# Reading a minibinder's interface with a DUF695 protein

Target, a DUF695 domain-containing protein from Chloroflexota: MGLFSFLFGRNKLKKPKREQFFSIVGAAVTVEEREGLSFSNHAGVLFSPVDSLFFEELDKEIRDLLKISSLATNTRYQILDDSMGARWVSFEDKDFEDLVEFAHIVNETFIDHGYGDRLIASVFGFFFQSKNAYWIYLPKRGKFYPLVFDNQEKRDHQLEFRLANIMEREGIDIEKPDRWYPLTGIPF

Starting binder, 66 residues: PDTPEAKAARRKIWRPHFERALGELAGRFSPEEIERAFDNYAEIADQAGQEDPDDSDIILFVALRP

Computed backbone of the complex, before any changes:
């Protein structure tokens, strides 16, 4: 009995639609071609602590599902501790579509096991104007927002607004600027 | 208008959201660290204009960082 038998997750999260996640693949390609966005080849999912026995089971199921999806040969997958008590599932892959699929699988696995409330963010890494840039998905809101950090790790709000306008033009549902929380400590 | 009284009233709204999000993590921090994190949490929540708990987890993890 595979992960599909877990489909009745009863969490309070707005379940991300597959179409929403995969629309960012087309958006990112368009923006790369026209606006100077490039892929860092990193993505990740941030989540709050779960029971260690459950996490071991969940980790095994995520790894098994990724092997079935044929992502394992091209994708590096790590679990990392965050010093503030959260954890990251971190991915590296040269194909942005694989990163989006990976994040989707992880999010759906948490939701299907009833741990959707433990999901904090999904994070996709880029370079924008030679600075570290991120598209952040907030699963409880169901929306994205940009973060751009300069070389001194300060936010570049001008570039964040430019990137947000580009994302909105490509049909991505963007949070209001006052909700662009400064998520630091992204491991990529 | 953003008076000291309005801020104090909003902090009373934020505190239960902060404590709910903090949950089991409270045991990892000193009381001083928890109060400093709440001060940060409340400032972020005020700027976001957020009165419901949907953002509490992300605000908490931002607020906990030194």

The site combines target strand residues, including Leu46, Asp82, Ala86 and Ile120, with loops carrying Met84, Lys140, Arg141 and the stretch from Arg179 to Thr184. The binder faces it with its second, third and fourth helices and the loop before the fourth.

All structures and binding effects here are model predictions, not experimental findings. Every swap is made in the binder, and each trial is compared with the reference, the best design so far.

## The second helix and the acidic loop

Trial 1. Is the variant with p.Leu25Lys, p.Ile44Leu and p.Gln50Phe predicted to bind more tightly or more loosely than the starting reference?

Prediction: Neither; it binds about as well, and the reference stays. Binder Leu25 rests on target Pro49 and Gly85, whereas lysine only grazes Ser48 and Pro49. Leu44 loosens the contact with target Tyr181, and Phe50 merely brushes target Arg141. These contacts seem to tolerate some loosening.

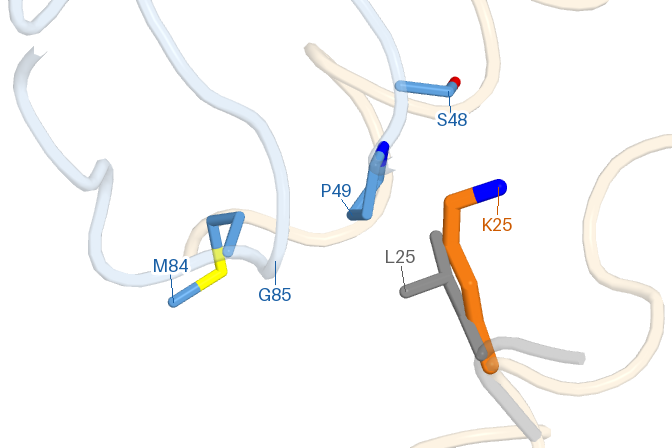
The p.Leu25Lys swap near target Ser48, Pro49, Met84 and Gly85, with the old side chain gray, the new one orange and target residues blue. These views use one predicted model apiece and draw its polar contacts as dashes; the discussion ignores those that don't recur across predictions.

Trial 2. Would you expect p.Gln50Lys with p.Asp55Glu to bind less or more avidly?

Prediction: Less avidly, so both are dropped. Binder Asp55 forms salt bridges with target Arg141 and Arg179 and a hydrogen bond to Tyr181. The longer glutamate loses the Arg141 bridge, while Lys50 brings positive charge near Arg179. Either could be costly.

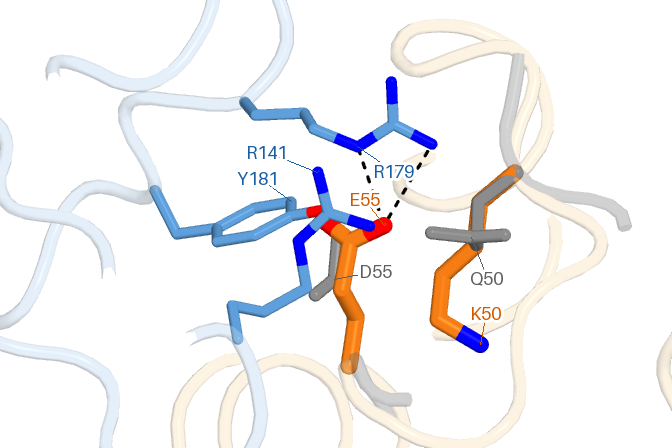
The p.Asp55Glu and p.Gln50Lys swaps beside target Arg141, Arg179 and Tyr181.

Trial 3. True or false: with p.Arg28Asn, p.Gln50Trp and p.Asp55Asn, predicted binding falls below that of the reference.

Prediction: True, far below, and the swaps are discarded. No reliable pose emerges, so the new contacts are unknown. Binder Arg28 normally lies against target Gly85, Trp50 adds bulk, and Asn55 lacks the charge that pairs with the target arginines.

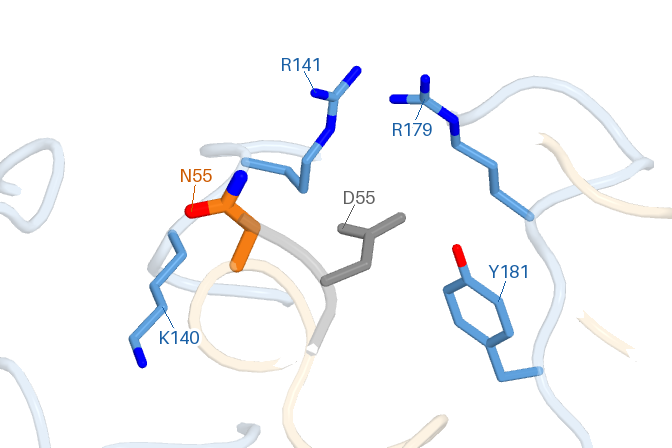
The p.Asp55Asn swap, overlaid on the reference pose, near target Lys140, Arg141, Arg179 and Tyr181.

## The fourth helix and its neighbors

Trial 4. Should p.Pro4Glu, p.Ala48His and p.Arg65His together tighten or loosen predicted binding?

Prediction: Neither, and the reference stands. Binder His65 replaces arginine's salt bridge to target Asp82 with a hydrogen bond and still touches Met84. Binder His48 keeps alanine's contact with target Tyr181 and adds a hydrogen bond to the Asp178 backbone. Position 4 stays off the interface. Gains and losses may cancel.

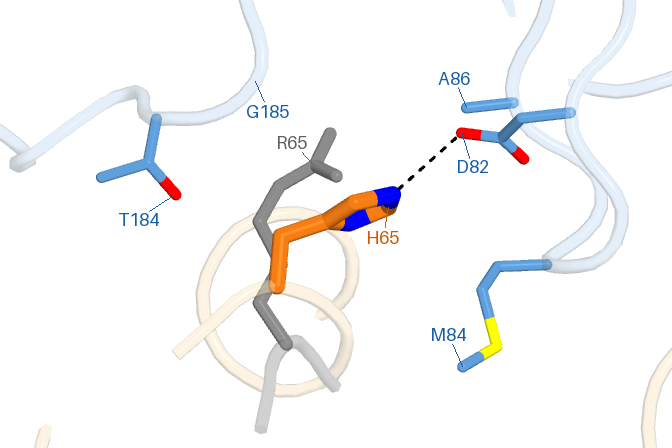
The p.Arg65His swap near target Asp82, Met84 and Thr184.

Trial 5. Is the p.Leu25Ile, p.Ile59Thr and p.Phe61Pro variant modelled as less or more avid?

Prediction: Far less avid, with no dependable pose, and it is set aside. In the reference, binder Phe61 covers target Met84, Ala86 and Ile120, and binder Ile59 leans on target Tyr181. Proline removes the ring and tends to break helices, making it a plausible culprit, though the smaller Thr59 and β-branched Ile25 may contribute.

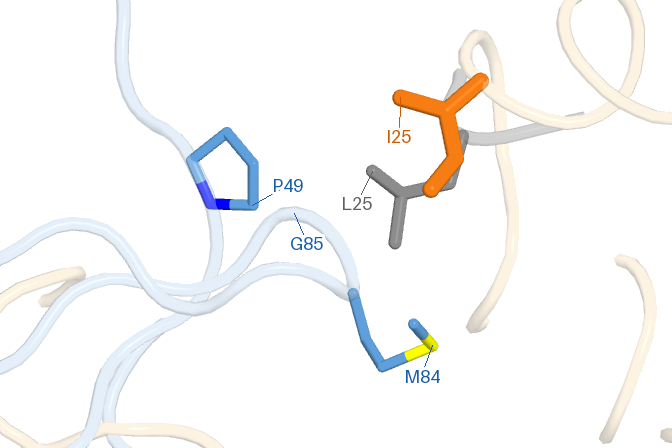
The p.Leu25Ile swap, overlaid on the reference pose, near target Pro49, Met84 and Gly85.

Trial 6. True or false: p.Leu25Gln, p.Pro53Gly and p.Phe61Tyr weaken predicted binding.

Prediction: False; it binds better, and this variant becomes the reference. Binder Tyr61 keeps target Ala86, trades Met84 and Ile120 for Leu46 and Leu183, and hydrogen-bonds to the Thr184 backbone, which binder Arg65 releases. A ring tipped with a hydroxyl plausibly suits this greasy patch with a polar rim. Credit remains shared with Gln25, which retains target Pro49, and Gly53, which makes no lasting contact.

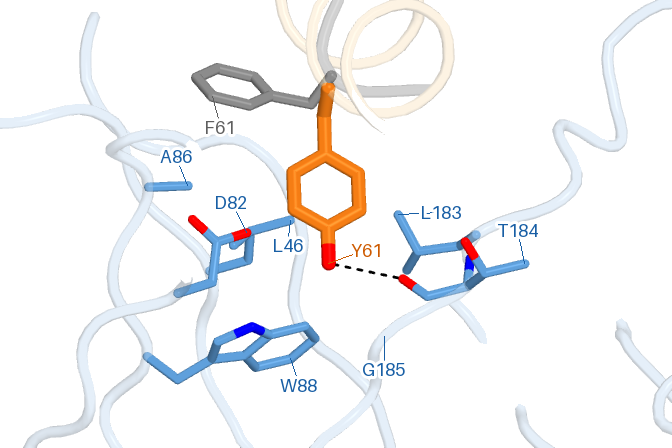
The p.Phe61Tyr swap among target Leu46, Ala86, Leu183 and Thr184.

Trial 7. With p.Asp57Ser and p.Tyr61His, is the predicted grip tighter or looser?

Prediction: About the same, so the reference holds. Ser57 gives up aspartate's salt bridge to target Lys140. His61 loses the Thr184 bond but touches target Leu46 and Met84 and hydrogen-bonds to Asp82, whose bridge to binder Arg65 disappears. A smaller polar ring appears workable here.

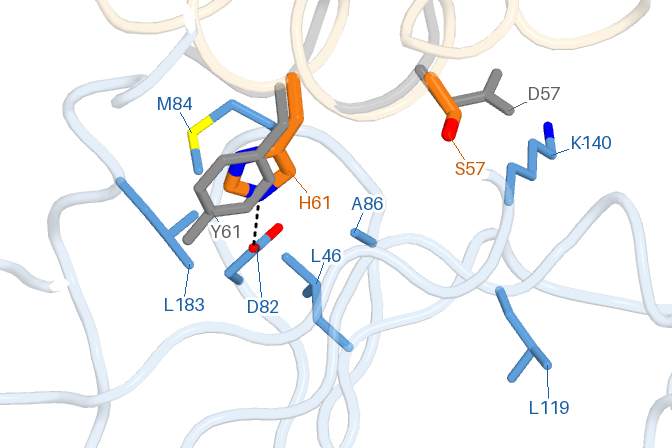
The p.Tyr61His and p.Asp57Ser swaps near target Leu46, Asp82, Met84 and Lys140.

Trial 8. Do you expect less or more avid binding from p.Phe29Tyr, p.Asp57Met and p.Ile58Arg?

Prediction: Far less avid; no pose can be trusted and nothing is kept. Binder Ile58 nestles among target Ile120, Leu138, Tyr181 and Leu183, where a long, charged arginine would probably fit badly. The trial also removes the charge facing target Lys140 and alters the ring on target Met84, so the cause is not isolated.

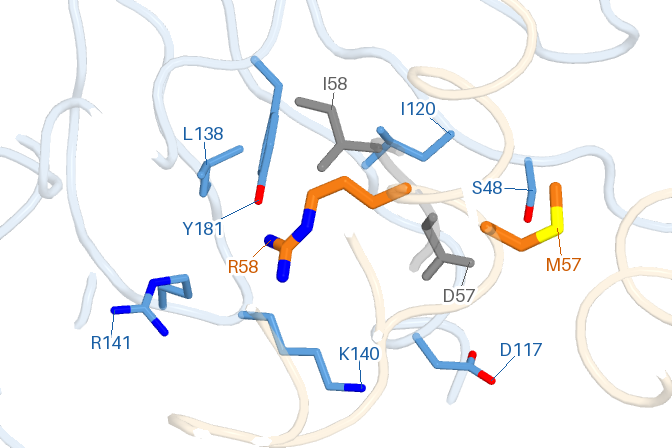
The p.Ile58Arg and p.Asp57Met swaps, with target Ile120, Leu138, Lys140 and Tyr181.

Trial 9. True or false: p.Gln25Arg, p.Asp57Glu and p.Val62Gln leave the binder with lower predicted affinity.

Prediction: False; it binds about as well, and the reference is unchanged. Glu57 preserves the bridge to target Lys140. Gln62 keeps valine's contact with target Pro182 and adds hydrogen bonds to Thr184. Arg25 moves from target Pro49 to Gly85 and nears the like-charged Arg118, perhaps offsetting any gain.

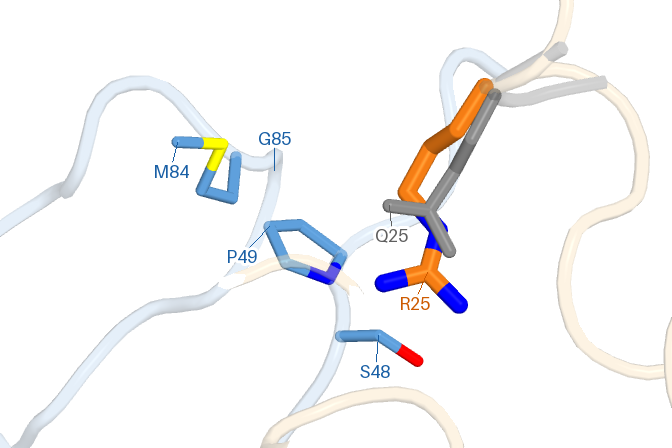
The p.Gln25Arg swap near target Ser48, Pro49, Met84 and Gly85.

## Where the loop meets the fourth helix

Trial 10. Are p.Gln50Leu, p.Ser56Ala and p.Asp57Gln predicted to make binding tighter or looser?

Prediction: Neither, and they are not carried forward. Leu50 lies against target Arg179, which glutamine only brushes, but binder Asp55 loses its bridge to that arginine. Gln57 leaves target Lys140 and skims Ser48, Asp117 and Ile120. Position 56 has no stable contact either way.

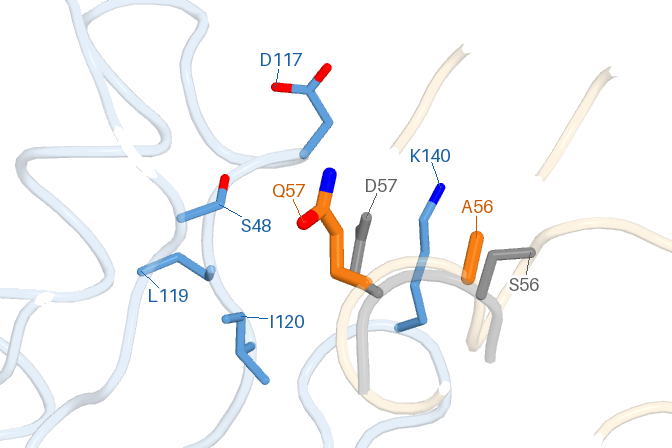
The p.Asp57Gln and p.Ser56Ala swaps near target Ser48, Asp117, Ile120 and Lys140.

Trial 11. Should p.Asp54Gln with p.Ile59Phe bind less or more avidly in the model?

Prediction: Far less avidly, without a credible pose, so both are rejected. Binder Asp54 only grazes target Lys140, though its charge may suit that basic area. Phenylalanine may crowd the spot where binder Ile59 meets target Tyr181. Both replacements of Ile59 accompany large losses, but neither comes alone.

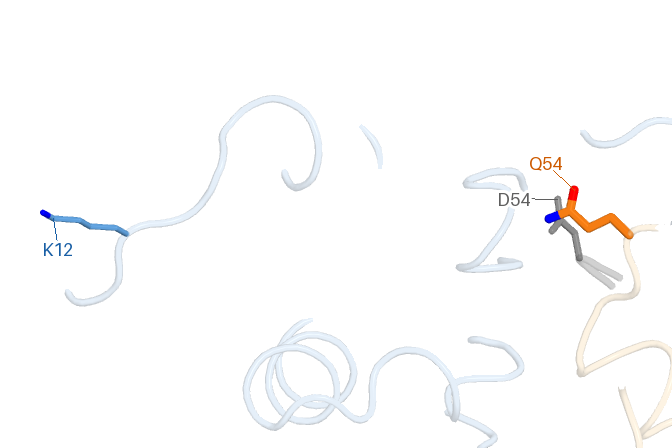
The p.Asp54Gln swap, shown with target Lys12.

Trial 12. True or false: with p.Gln50Glu, p.Asp55Pro and p.Leu64Arg, the binder is predicted to bind less well.

Prediction: True, much less well, and the reference stays. The model settles on no pose. Pro55 cannot supply aspartate's bridge to target Arg179 or its hydrogen bond to Tyr181, and Arg64 puts charge where leucine touches target Met84. The effect of Glu50 cannot be separated from theirs.

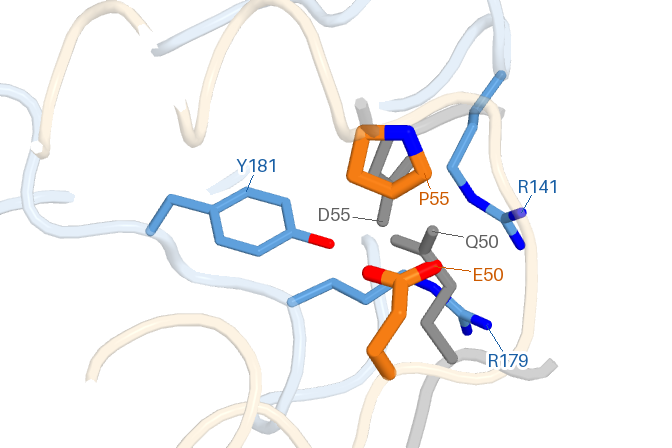
The p.Asp55Pro and p.Gln50Glu swaps near target Arg141, Arg179 and Tyr181.

Trial 13. Would p.Gln47Asn, p.Asp55Met and p.Val62Phe give a tighter or looser predicted complex?

Prediction: Far looser, with its placement uncertain, and none is retained. Binder Gln47 has only a glancing contact with target Asp178 to lose. More likely, Met55 forfeits aspartate's polar bonds, or the rigid Phe62 ring fits against target Pro182 less easily than valine or glutamine does.

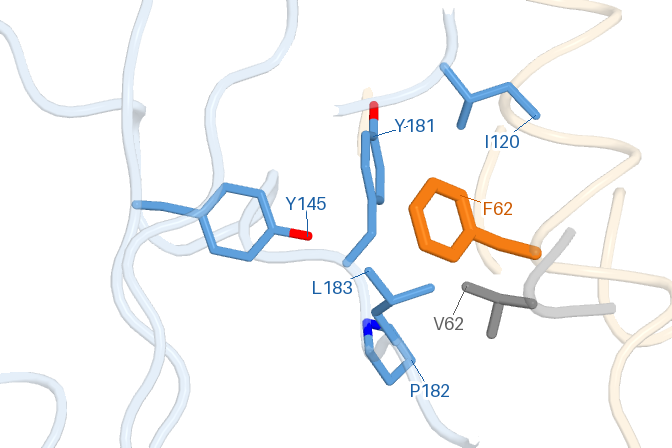
The p.Val62Phe swap among target Ile120, Tyr145, Tyr181, Pro182 and Leu183.

Trial 14. Is the variant with p.Gln50Glu, p.Ser56Ala and p.Pro66Leu expected to bind less or more avidly?

Prediction: More avidly, and it becomes the reference. Where glutamine only brushes target Arg179, Glu50 forms a salt bridge with Arg141. Ala56 and Leu66 make no steady contact, though they could favor helical structure. The bridge is the visible gain, which suggests that the loss in trial 12 comes from the accompanying swaps.

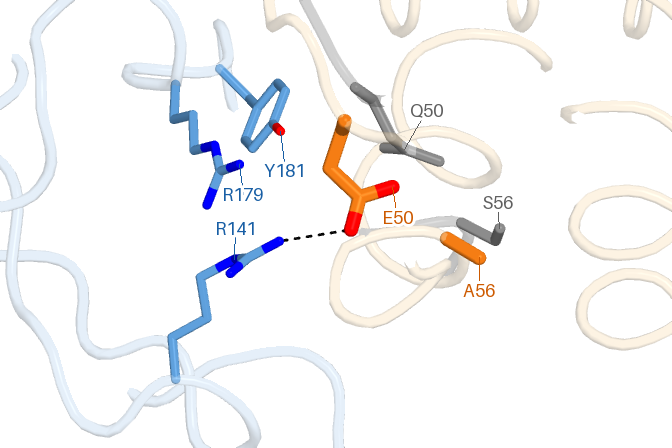
The p.Gln50Glu and p.Ser56Ala swaps near target Arg141, Arg179 and Tyr181.

## Along the edges of the fourth helix

Trial 15. True or false: p.Gln25Arg, p.Glu33Gln and p.Asp57Glu reduce predicted binding.

Prediction: False; it is about level, and the reference remains. Arg25 rests on target Pro49 as glutamine does, and position 33 stays clear of the target. Glu57 exchanges the bridge to target Lys140 for a hydrogen bond to Ser48, another sign that this bridge is dispensable.

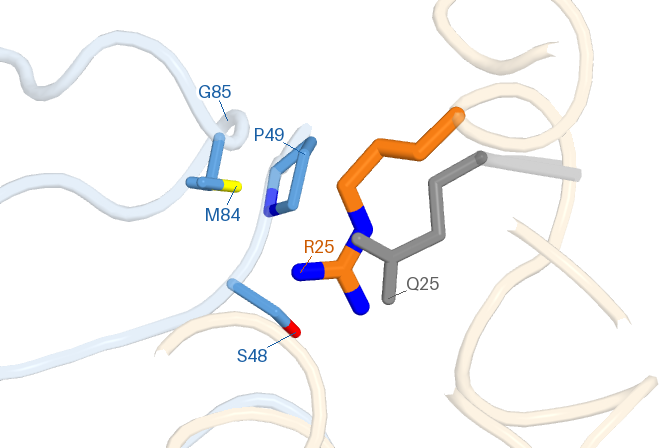
The p.Gln25Arg swap beside target Ser48, Pro49, Met84 and Gly85.

Trial 16. Is p.Tyr61Arg with p.Arg65Glu predicted to bind more tightly or more loosely?

Prediction: More loosely, so both are dropped. Arg61 keeps tyrosine's bond to the target Thr184 backbone and takes over the Asp82 bridge from position 65, but loses Ala86. Glu65 hydrogen-bonds to target Thr184, while binder Ile58 loses target Leu183. Poorer packing, or an acid placed near target Asp82, may explain the decline.

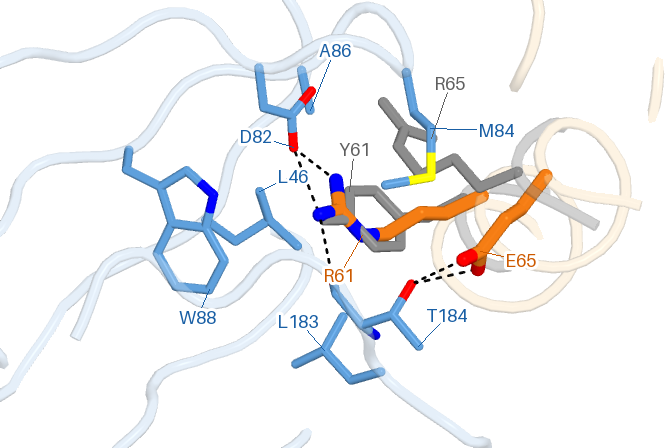
The p.Tyr61Arg and p.Arg65Glu swaps near target Leu46, Asp82, Met84 and Thr184.

Trial 17. Would you expect p.Trp14Tyr with p.Asp57Gln to bind less or more avidly?

Prediction: More avidly, and both are kept. Gln57 trades the bridge to target Lys140 for a hydrogen bond to the Asp117 backbone, and binder Tyr61 gains target Ile120. Position 14 has no steady target contact with either ring. Since Gln57 brings no gain with different partners in trial 10, its benefit may depend on context, or Tyr14 may help indirectly.

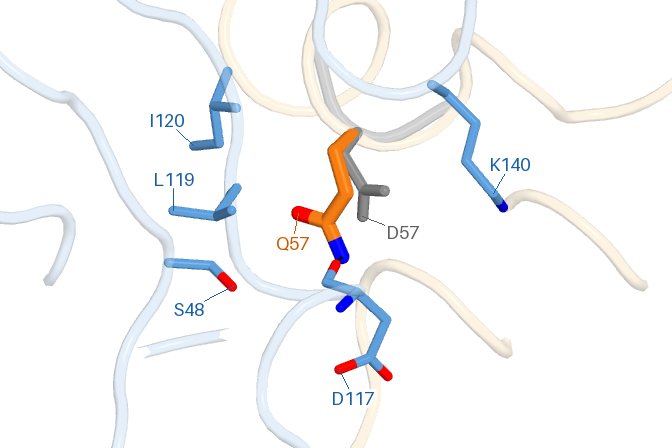
The p.Asp57Gln swap near target Ser48, Asp117, Ile120 and Lys140.

## The whole interface

The best design carries the swaps from trials 6, 14 and 17. It is predicted to bind far better than the start, with a confidently modelled interface.

Final binder: PDTPEAKAARRKIYRPHFERALGEQAGRFSPEEIERAFDNYAEIADQAGEEDGDDAQIILYVALRL

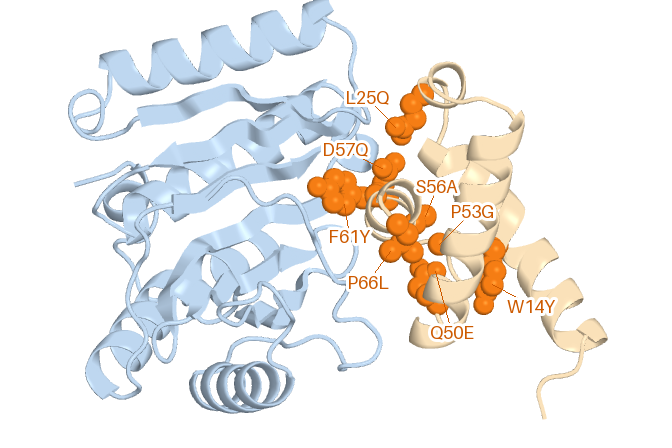
The final complex, with the target pale blue, the binder pale orange and side chains changed from the start as orange spheres.

The predictions favor a nonpolar center: binder Ile58 among target Ile120, Leu138, Tyr181 and Leu183, binder Ile59 on target Tyr181, and a modest side chain at 62 on target Pro182. At 61 they favor a polar ring, with tyrosine both packing and reaching the target Thr184 backbone. Binder Arg65 pairs with target Asp82, though histidine is tolerated.

Facing target Arg141 and Arg179, they favor an acidic loop with Asp55 and Glu50; every variant replacing Asp55 fares worse. Binder positions 25 and 57 accept several polar side chains, and both end as glutamine.

The predictions argue against positive charge at 50, 58 or 61, proline at 55 or 61, and bulky rings at 59 or 62. Because these swaps all come in combinations, each warning remains an inference.